Target, a putative pterin-4-alpha-carbinolamine dehydratase from Actinomycetes: MAELLSETEISEALNKLPYWQRAGDALERTAELADFPQAIAVVNRVAEIAEGVNHHPDMDIRWRTVTFRCSTHSAGGITAKDVSLAEQIDSTIDAL

Starting minibinder, 94 residues: GIMRVNIEKEDYKFNFEMDTEKEGRANYALKKKNDDGEFRQIPYRVDVIAEKDGDEYTFTVKLIDKKGLIAEFEDVDEDEAEKLMKDYILEVIQ

Modelled complex:
């Protein structure tokens, strides 16, 4: 069972996640991609990663803009799994 | 009180606000207007931590760019925190 990160741990994680902000009980990033097909490609790649690690983000797709929201529902907040998922989302976007 | 830094210049917007009479954390990113006219976060952010020190509060200011944390200023007062934020954001914009 993943444990909630303390406020200090969340702050330290955000030092390494410049595209992300704390949004309540989640880490959130809004990414604008080059076009709609690229946005969908990112979503599909993130879906494969999430399924492989059995930890899934919320994804909101608005044309070529995707908002990712990472939270651990069962723990009621942000855990190390959310930080790891955020890093993998960043890597997916960077690889474009 | 409220620590408030508002910078709006050309296609950039930074609006920071924090209650300075309690412990807490705030993080605010610089935004830039895109082709659609909407302001979107870009990877330049200021994080401020307020902690109680006796009867007063002290602040830690973290400056973050697209590579991550680039500077951290501990135990600064409110005026210093505002100056650090303003100087950083204006430097990024120019």
């Amino acid at each position: 069972m993943a444990e909630l990160l303390s406020e200090t741990e969340i702050s330290e994680a955000l030092n390494k996640l410049p595209y992300w902000q704390r949004a309540g009980d989640a880490l959130e990033r809004t990414a604008e991609l080059a076009d709609f097909p690229q946005a969908i490609a990112v979503v599909n790649r993130v879906a494969e990663i999430a399924e492989g690690v059995n930890h899934h983000p919320d994804m909101d797709i608005r044309w070529r803009t995707v908002t990712f929201r990472c939270s651990t529902h069962s723990a009621g907040g942000i855990t190390a799994k959310d930080v790891s998922l955020a890093e993998q989302i960043d890597s997916t976007i960077d690889a474009l | 009180g409220i620590m408030r830094v508002n910078i709006e210049k050309e296609d950039y917007k930074f609006n920071f606000e924090m209650d300075t009479e309690k412990e807490g954390r705030a993080n605010y990113a610089l935004k830039k207007k895109n082709d659609d006219g909407e302001f979107r976060q870009i990877p330049y952010r200021v994080d401020v931590i307020a902690e109680k020190d006796g009867d007063e509060y002290t602040f830690t200011v973290k400056l973050i760019d697209k590579k991550g944390l680039i500077a951290e200023f501990e135990d600064v007062d409110e005026d210093e925190a505002e100056k650090l934020m303003k100087d950083y954001i204006l430097e990024v914009i120019q």

The site on the target comprised a helix face running from E7 to N15, the L17 to W20 loop, strand residues including Q21, R22, T30, E32 and T65, and a loop bearing W63 and R64. The binder met this surface mainly with its strands.

All structures here were computer models, and the effects on binding were predicted from them rather than measured. Each mutant was made from, and compared with, the best design so far, called the parent.

## Mutant 1: G68->F

G68, in a binder loop, only grazed target N15 and P18. With G68->F, predicted binding was reduced. The mutant could not be placed reliably on the target, so its contacts offered no explanation. The loop may have needed the small size or backbone freedom of glycine.

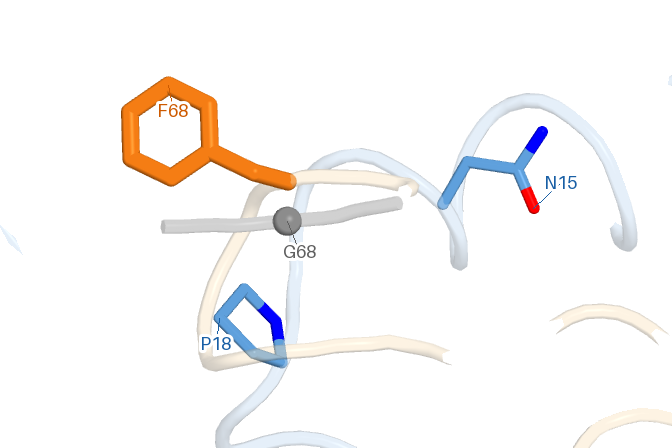
G68->F laid onto the parent's pose near target N15 and P18, with the old side chain gray, the new one orange and target residues blue. In every panel, a dashed line is a polar contact in that particular model; a bond that most other predictions lack is treated as absent in the text.

## Mutant 2: P43->A

The swap P43->A removed a binder loop proline that rested against target P18 and Y19. The predicted effect was negative, and no dependable binding mode emerged. Proline restricts the backbone, so it may have helped hold this loop in shape.

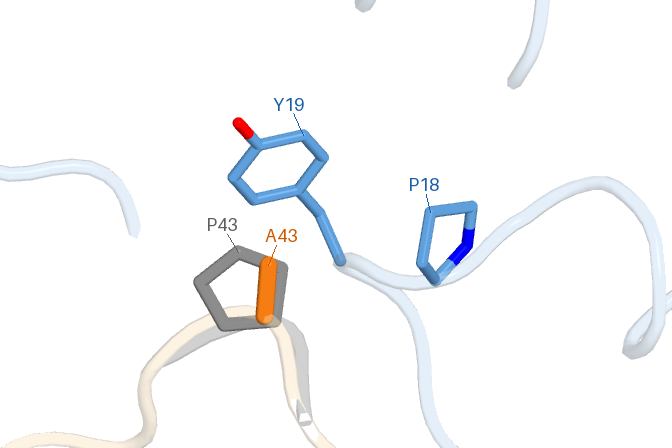
P43->A laid onto the parent's pose, with target P18 and Y19.

## Mutant 3: R25->L and A29->S

R25->L and A29->S both changed binder strand 3. R25 had lain against target E7 and hydrogen-bonded to S11, while A29 had brushed target Q21. Predicted binding was much stronger, and this mutant became the parent.

L25 made light contact with target E7, L14 and R22, S29 still only brushed Q21, and binder N27 now packed against Q21. Leucine may have suited the partly nonpolar surface near target L14 better than arginine, but neither swap was tested alone.

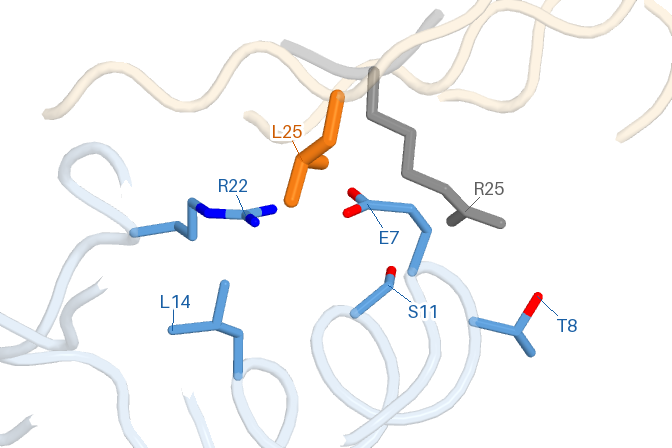
R25->L with target E7, T8, S11, L14 and R22.

## Mutant 4: R40->I

In the new parent, R40 on binder strand 5 made only glancing contact with target E32 and T65. R40->I left predicted binding essentially unchanged, and the parent was kept. I40 found no lasting partner, although binder N34 settled against target E32 and binder D36 against target W63. The arginine apparently contributed little in this parent.

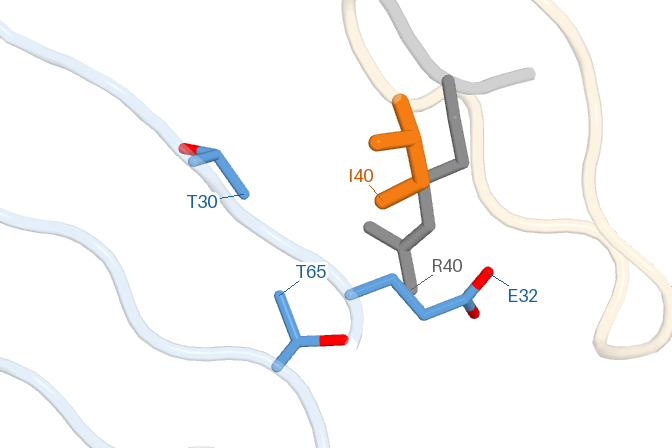
R40->I with target T30, E32 and T65.

## Mutant 5: R40->Y

R40->Y put an aromatic ring in place of the same arginine beside target E32 and T65. The predicted effect was strongly negative. Y40 held no steady contact with the target, but neither had I40, so the contacts did not explain the difference. A bulky, rigid ring may have been harder to accommodate.

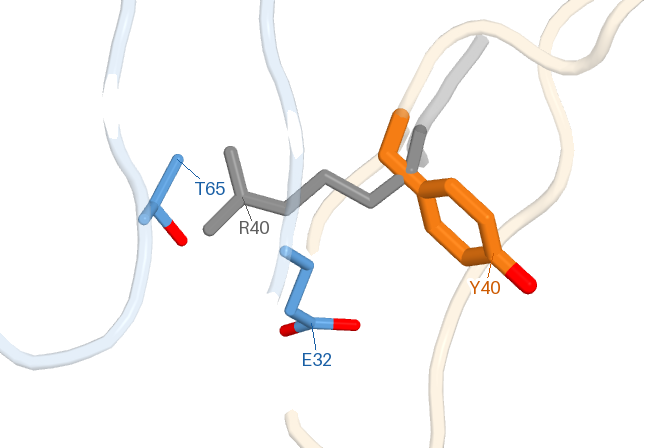
R40->Y with target E32 and T65.

## Mutant 6: R40->E

R40->E reversed the charge of the side chain that skimmed target E32 and T65. Predicted binding was weaker. Binder D36 gained contact with target W63, but E40 sat close to target E32, and repulsion between the carboxylates was the likely cost.

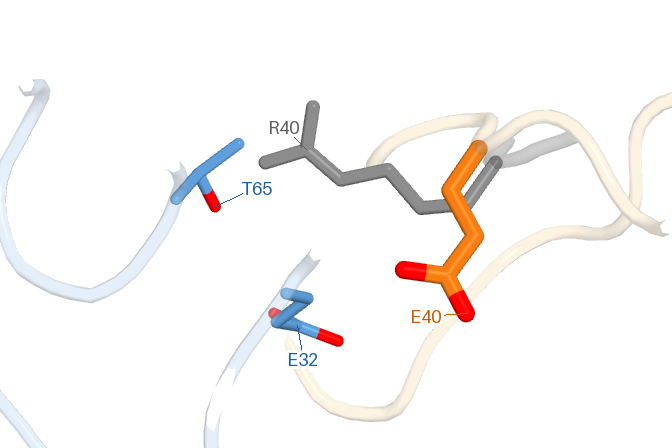
R40->E with target E32 and T65.

## Mutant 7: S29->I

S29->I replaced the small polar residue on binder strand 3 that scarcely reached target Q21. Predicted binding improved, and the swap was carried forward.

I29 packed against target W20 and Q21. Binder L25 gained a hydrogen bond from its backbone to target E7 and contact with R22, and binder R40 formed a salt bridge with target E32. Meanwhile, binder Q41 lost its bond to the target Y19 backbone, and binder P43 left target P18. The larger nonpolar side chain probably filled space that serine had left open.

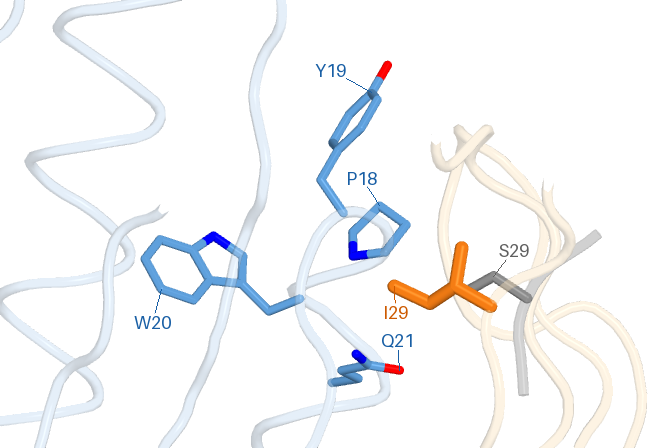
S29->I with target P18, Y19, W20 and Q21.

## Mutant 8: R45->F

R45, on binder strand 6, hydrogen-bonded to the backbone of target L14, L17 and W20 and lay against L14 and Q21. After R45->F, predicted binding was much weaker, and the complex could not be modelled with confidence. Arginine can donate hydrogen bonds to several backbone carbonyls at once and phenylalanine to none, so the swap probably removed an anchor at the end of the target helix.

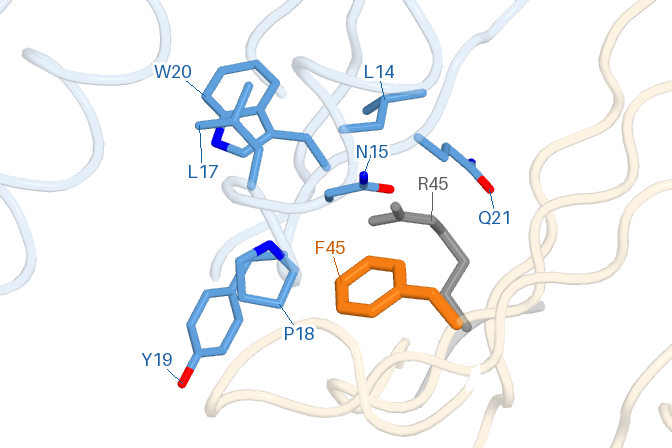
R45->F laid onto the parent's pose, with target L14, N15 and L17 through Q21.

## Mutant 9: N27->W and R45->F

This mutant combined N27->W with R45->F. N27, on binder strand 3, had packed against target Q21 and R22 and hydrogen-bonded to the R22 backbone, while R45 had held the target backbone at L14, L17 and W20. Predicted binding was sharply reduced, with no trustworthy pose. R45->F alone had already caused a large drop, so the tryptophan's share could not be judged.

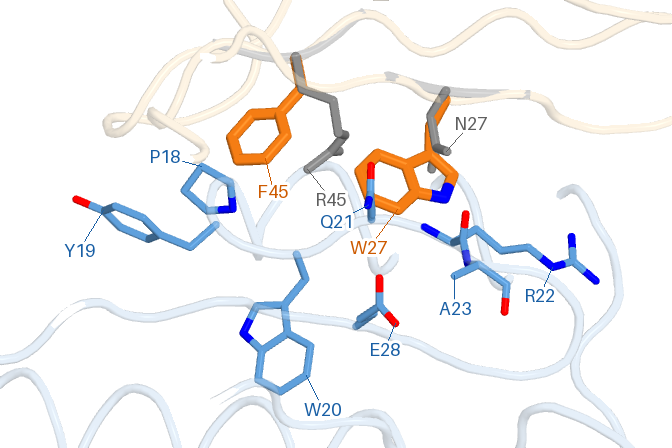
N27->W and R45->F laid onto the parent's pose, with target P18 through A23 and E28.

## Mutant 10: L25->G

Binder L25 touched target I10, S11 and R22, and its backbone hydrogen-bonded to E7. Removing the side chain with L25->G had a large negative predicted effect. G25 kept no stable contact, and binder I49 lost its packing against target S11. Leucine probably seated this strand against the helix, and glycine may also have loosened the strand itself.

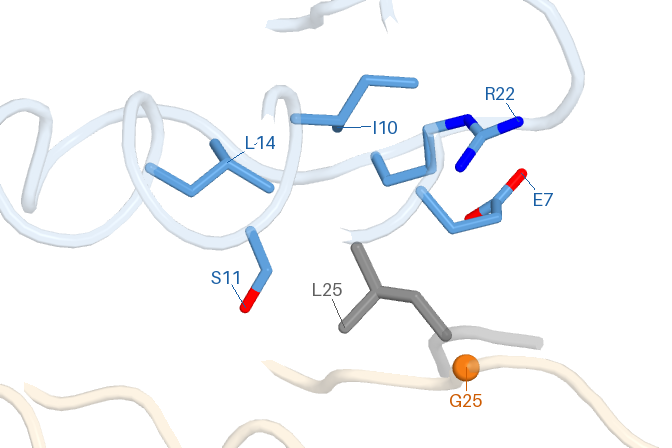
L25->G with target E7, I10, S11, L14 and R22.

## Mutant 11: N27->W

Here N27->W came alone, replacing the asparagine that lay along target Q21 and R22 and bonded to the R22 backbone. Predicted binding was far weaker.

W27 retained only the Q21 contact, and the binder shifted. Its I29 moved from target W20 to Y19, its P43 regained target P18, and its L25 lost both the bond to target E7 and the contact with R22. The indole was probably too large for a spot that suited a short hydrogen-bonding amide.

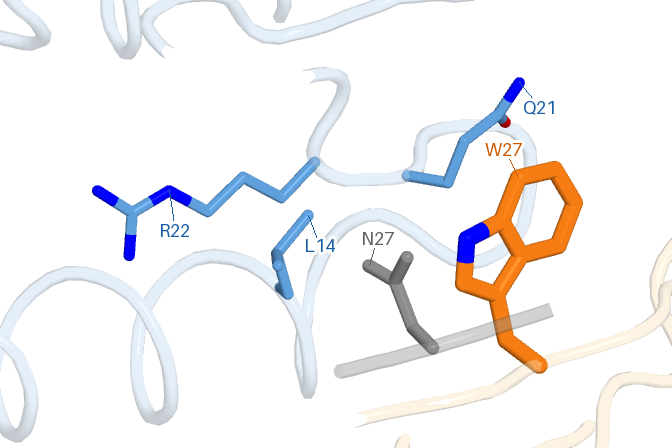
N27->W with target L14, Q21 and R22.

## Mutant 12: N34->R and Q41->Y

N34->R changed a residue on binder strand 4 that just reached target E32, and Q41->Y changed one on strand 5 that hydrogen-bonded to the target T30 backbone. Predicted binding stayed about the same, and neither swap was kept.

R34 formed a salt bridge with target E32 but also approached the positively charged target R64. Y41 packed against T30 without the hydrogen bond. Gains and losses may have cancelled, though the swaps were not tested separately.

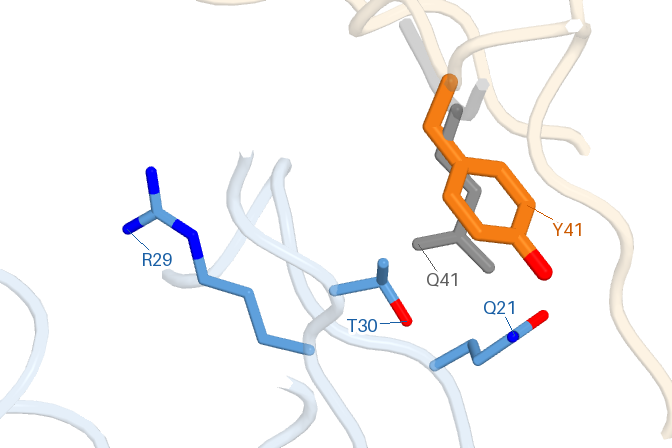
Q41->Y with target Q21, R29 and T30.

## Mutant 13: R40->M

By now binder R40 lay against target E32 in a salt bridge. The predicted effect of R40->M was positive, making this the new parent.

M40 packed against target T65, and binder D36 against target W63. Binder I29 traded target W20 for Y19 and gained a hydrogen bond from its backbone to Q21. Being neutral, flexible and unbranched, methionine may have fitted against T65 in a way that isoleucine, tyrosine and glutamate could not, although those were tried in an earlier parent.

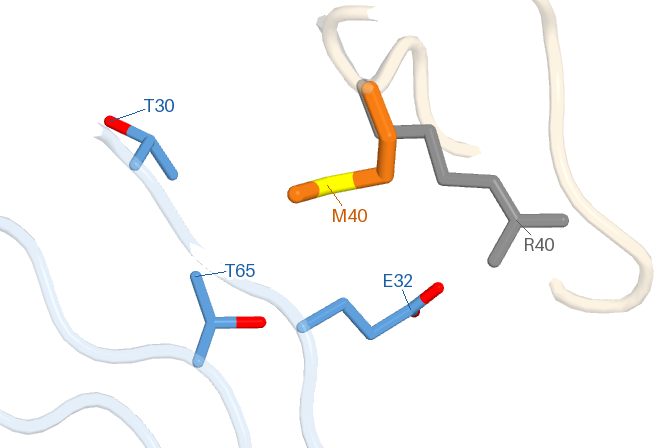
R40->M with target T30, E32 and T65.

## Mutant 14: D36->Y

Binder loop residue D36 touched target W63 and formed a salt bridge with R64, but sat near the like charge of target E32. With D36->Y, predicted binding was effectively unchanged, so the parent stayed. Y36 still lay against W63. Removing the charge plausibly gave up an attraction and a repulsion of similar weight.

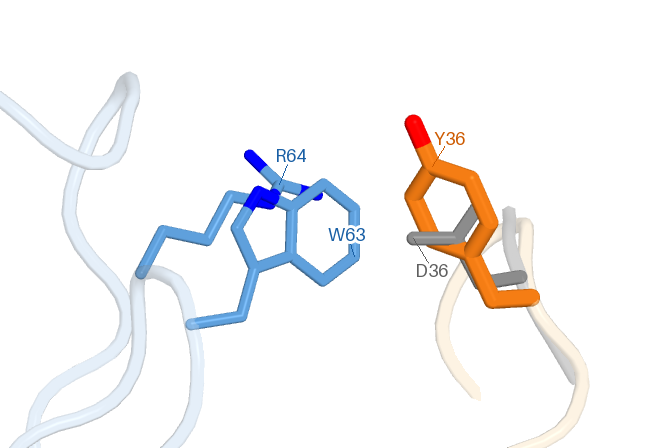
D36->Y with target W63 and R64.

## Mutant 15: Q41->L

Q41->L replaced a binder glutamine that now hydrogen-bonded to the backbone of target Y19 and T30 and rested on T30. Predicted binding was greatly reduced.

L41 kept only the T30 packing. On binder strand 3, L25 lost target I10, N27 lost its packing on target R22, and I29 lost its bond to target Q21 while regaining W20. The amide probably helped align the binder. Y41 had also lacked such bonds without a net penalty, but it was a different side chain, paired with N34->R in another parent.

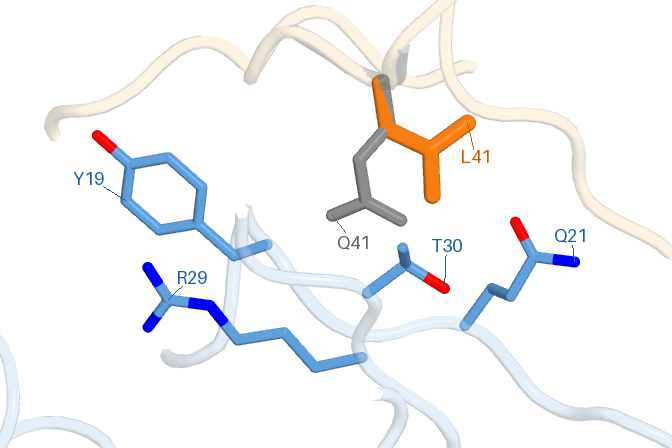
Q41->L with target Y19, Q21, R29 and T30.

## Mutant 16: L69->P

L69, on binder strand 8, packed against target N15 and shared a backbone-to-backbone hydrogen bond with it. L69->P made predicted binding much weaker.

P69 still touched N15, but the bond was gone. Binder contacts from L25 to target R22, Q41 to the target T30 backbone and I49 to target S11 also vanished, while binder N34 and M40 gained packing on target E32 and T30, respectively. Proline lacks a backbone NH and fits strands poorly, either of which could account for the loss.

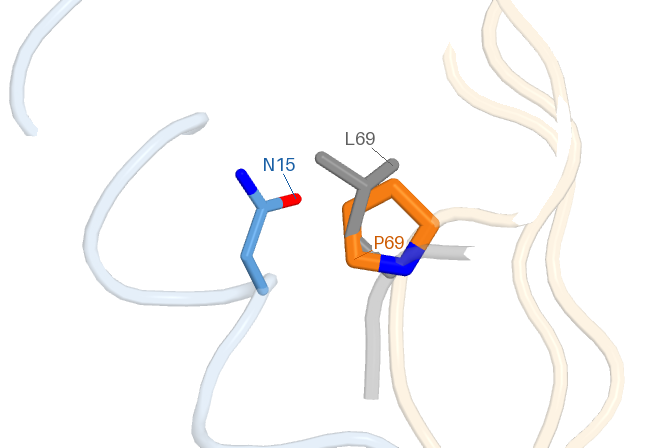
L69->P with target N15.

## Mutant 17: I29->V

I29->V trimmed a carbon from the binder residue that lay against target Y19 and bonded through its backbone to Q21. The predicted effect was negative. V29 kept the hydrogen bond but packed against Q21 instead of Y19, suggesting that isoleucine's extra reach toward the target loop mattered.

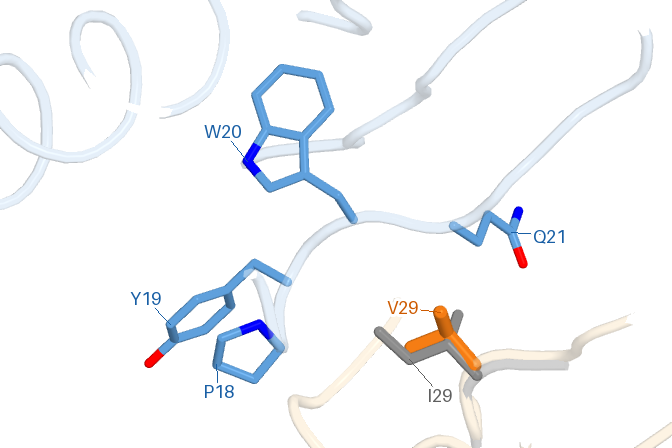
I29->V with target P18, Y19, W20 and Q21.

## The resulting design and what the target favored

Mutant 13 was the best design overall. It differed from the start by R25->L, A29->I and R40->M, its predicted binding was much stronger, and its interface was modelled with confidence.

Final sequence: GIMRVNIEKEDYKFNFEMDTEKEGLANYILKKKNDDGEFMQIPYRVDVIAEKDGDEYTFTVKLIDKKGLIAEFEDVDEDEAEKLMKDYILEVIQ

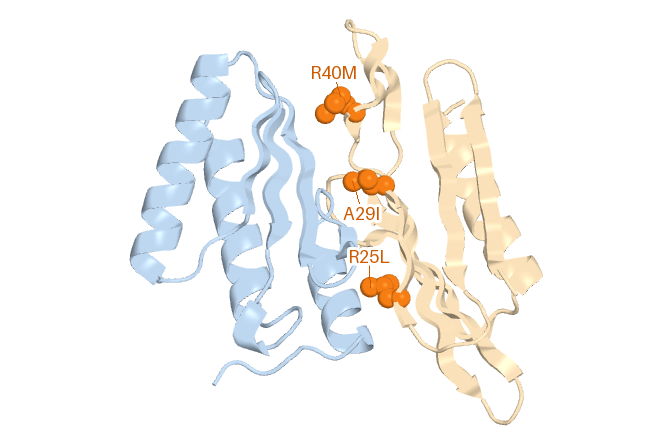
The final complex, with the target pale blue, the binder pale orange and side chains that differ from the start as orange spheres.

The predictions favored a binder that combined medium-sized nonpolar side chains with hydrogen bonds to the target's backbone. For packing, they preferred leucine at binder position 25 against target I10, S11 and R22, isoleucine at 29 against the target loop around Y19, and methionine at 40 against target T65. The target backbone was held at R22 by binder N27, at Y19 and T30 by binder Q41, at L14, L17 and W20 by binder R45, and at N15 by the main chain of binder L69.

Binder P43 and G68 were best left alone, whereas position 36 tolerated tyrosine. The predictions disfavored shrinking binder L25 or I29, aromatic rings at 27, 40 or 45, leucine at 41, proline at 69, and a negative charge at 40 beside target E32.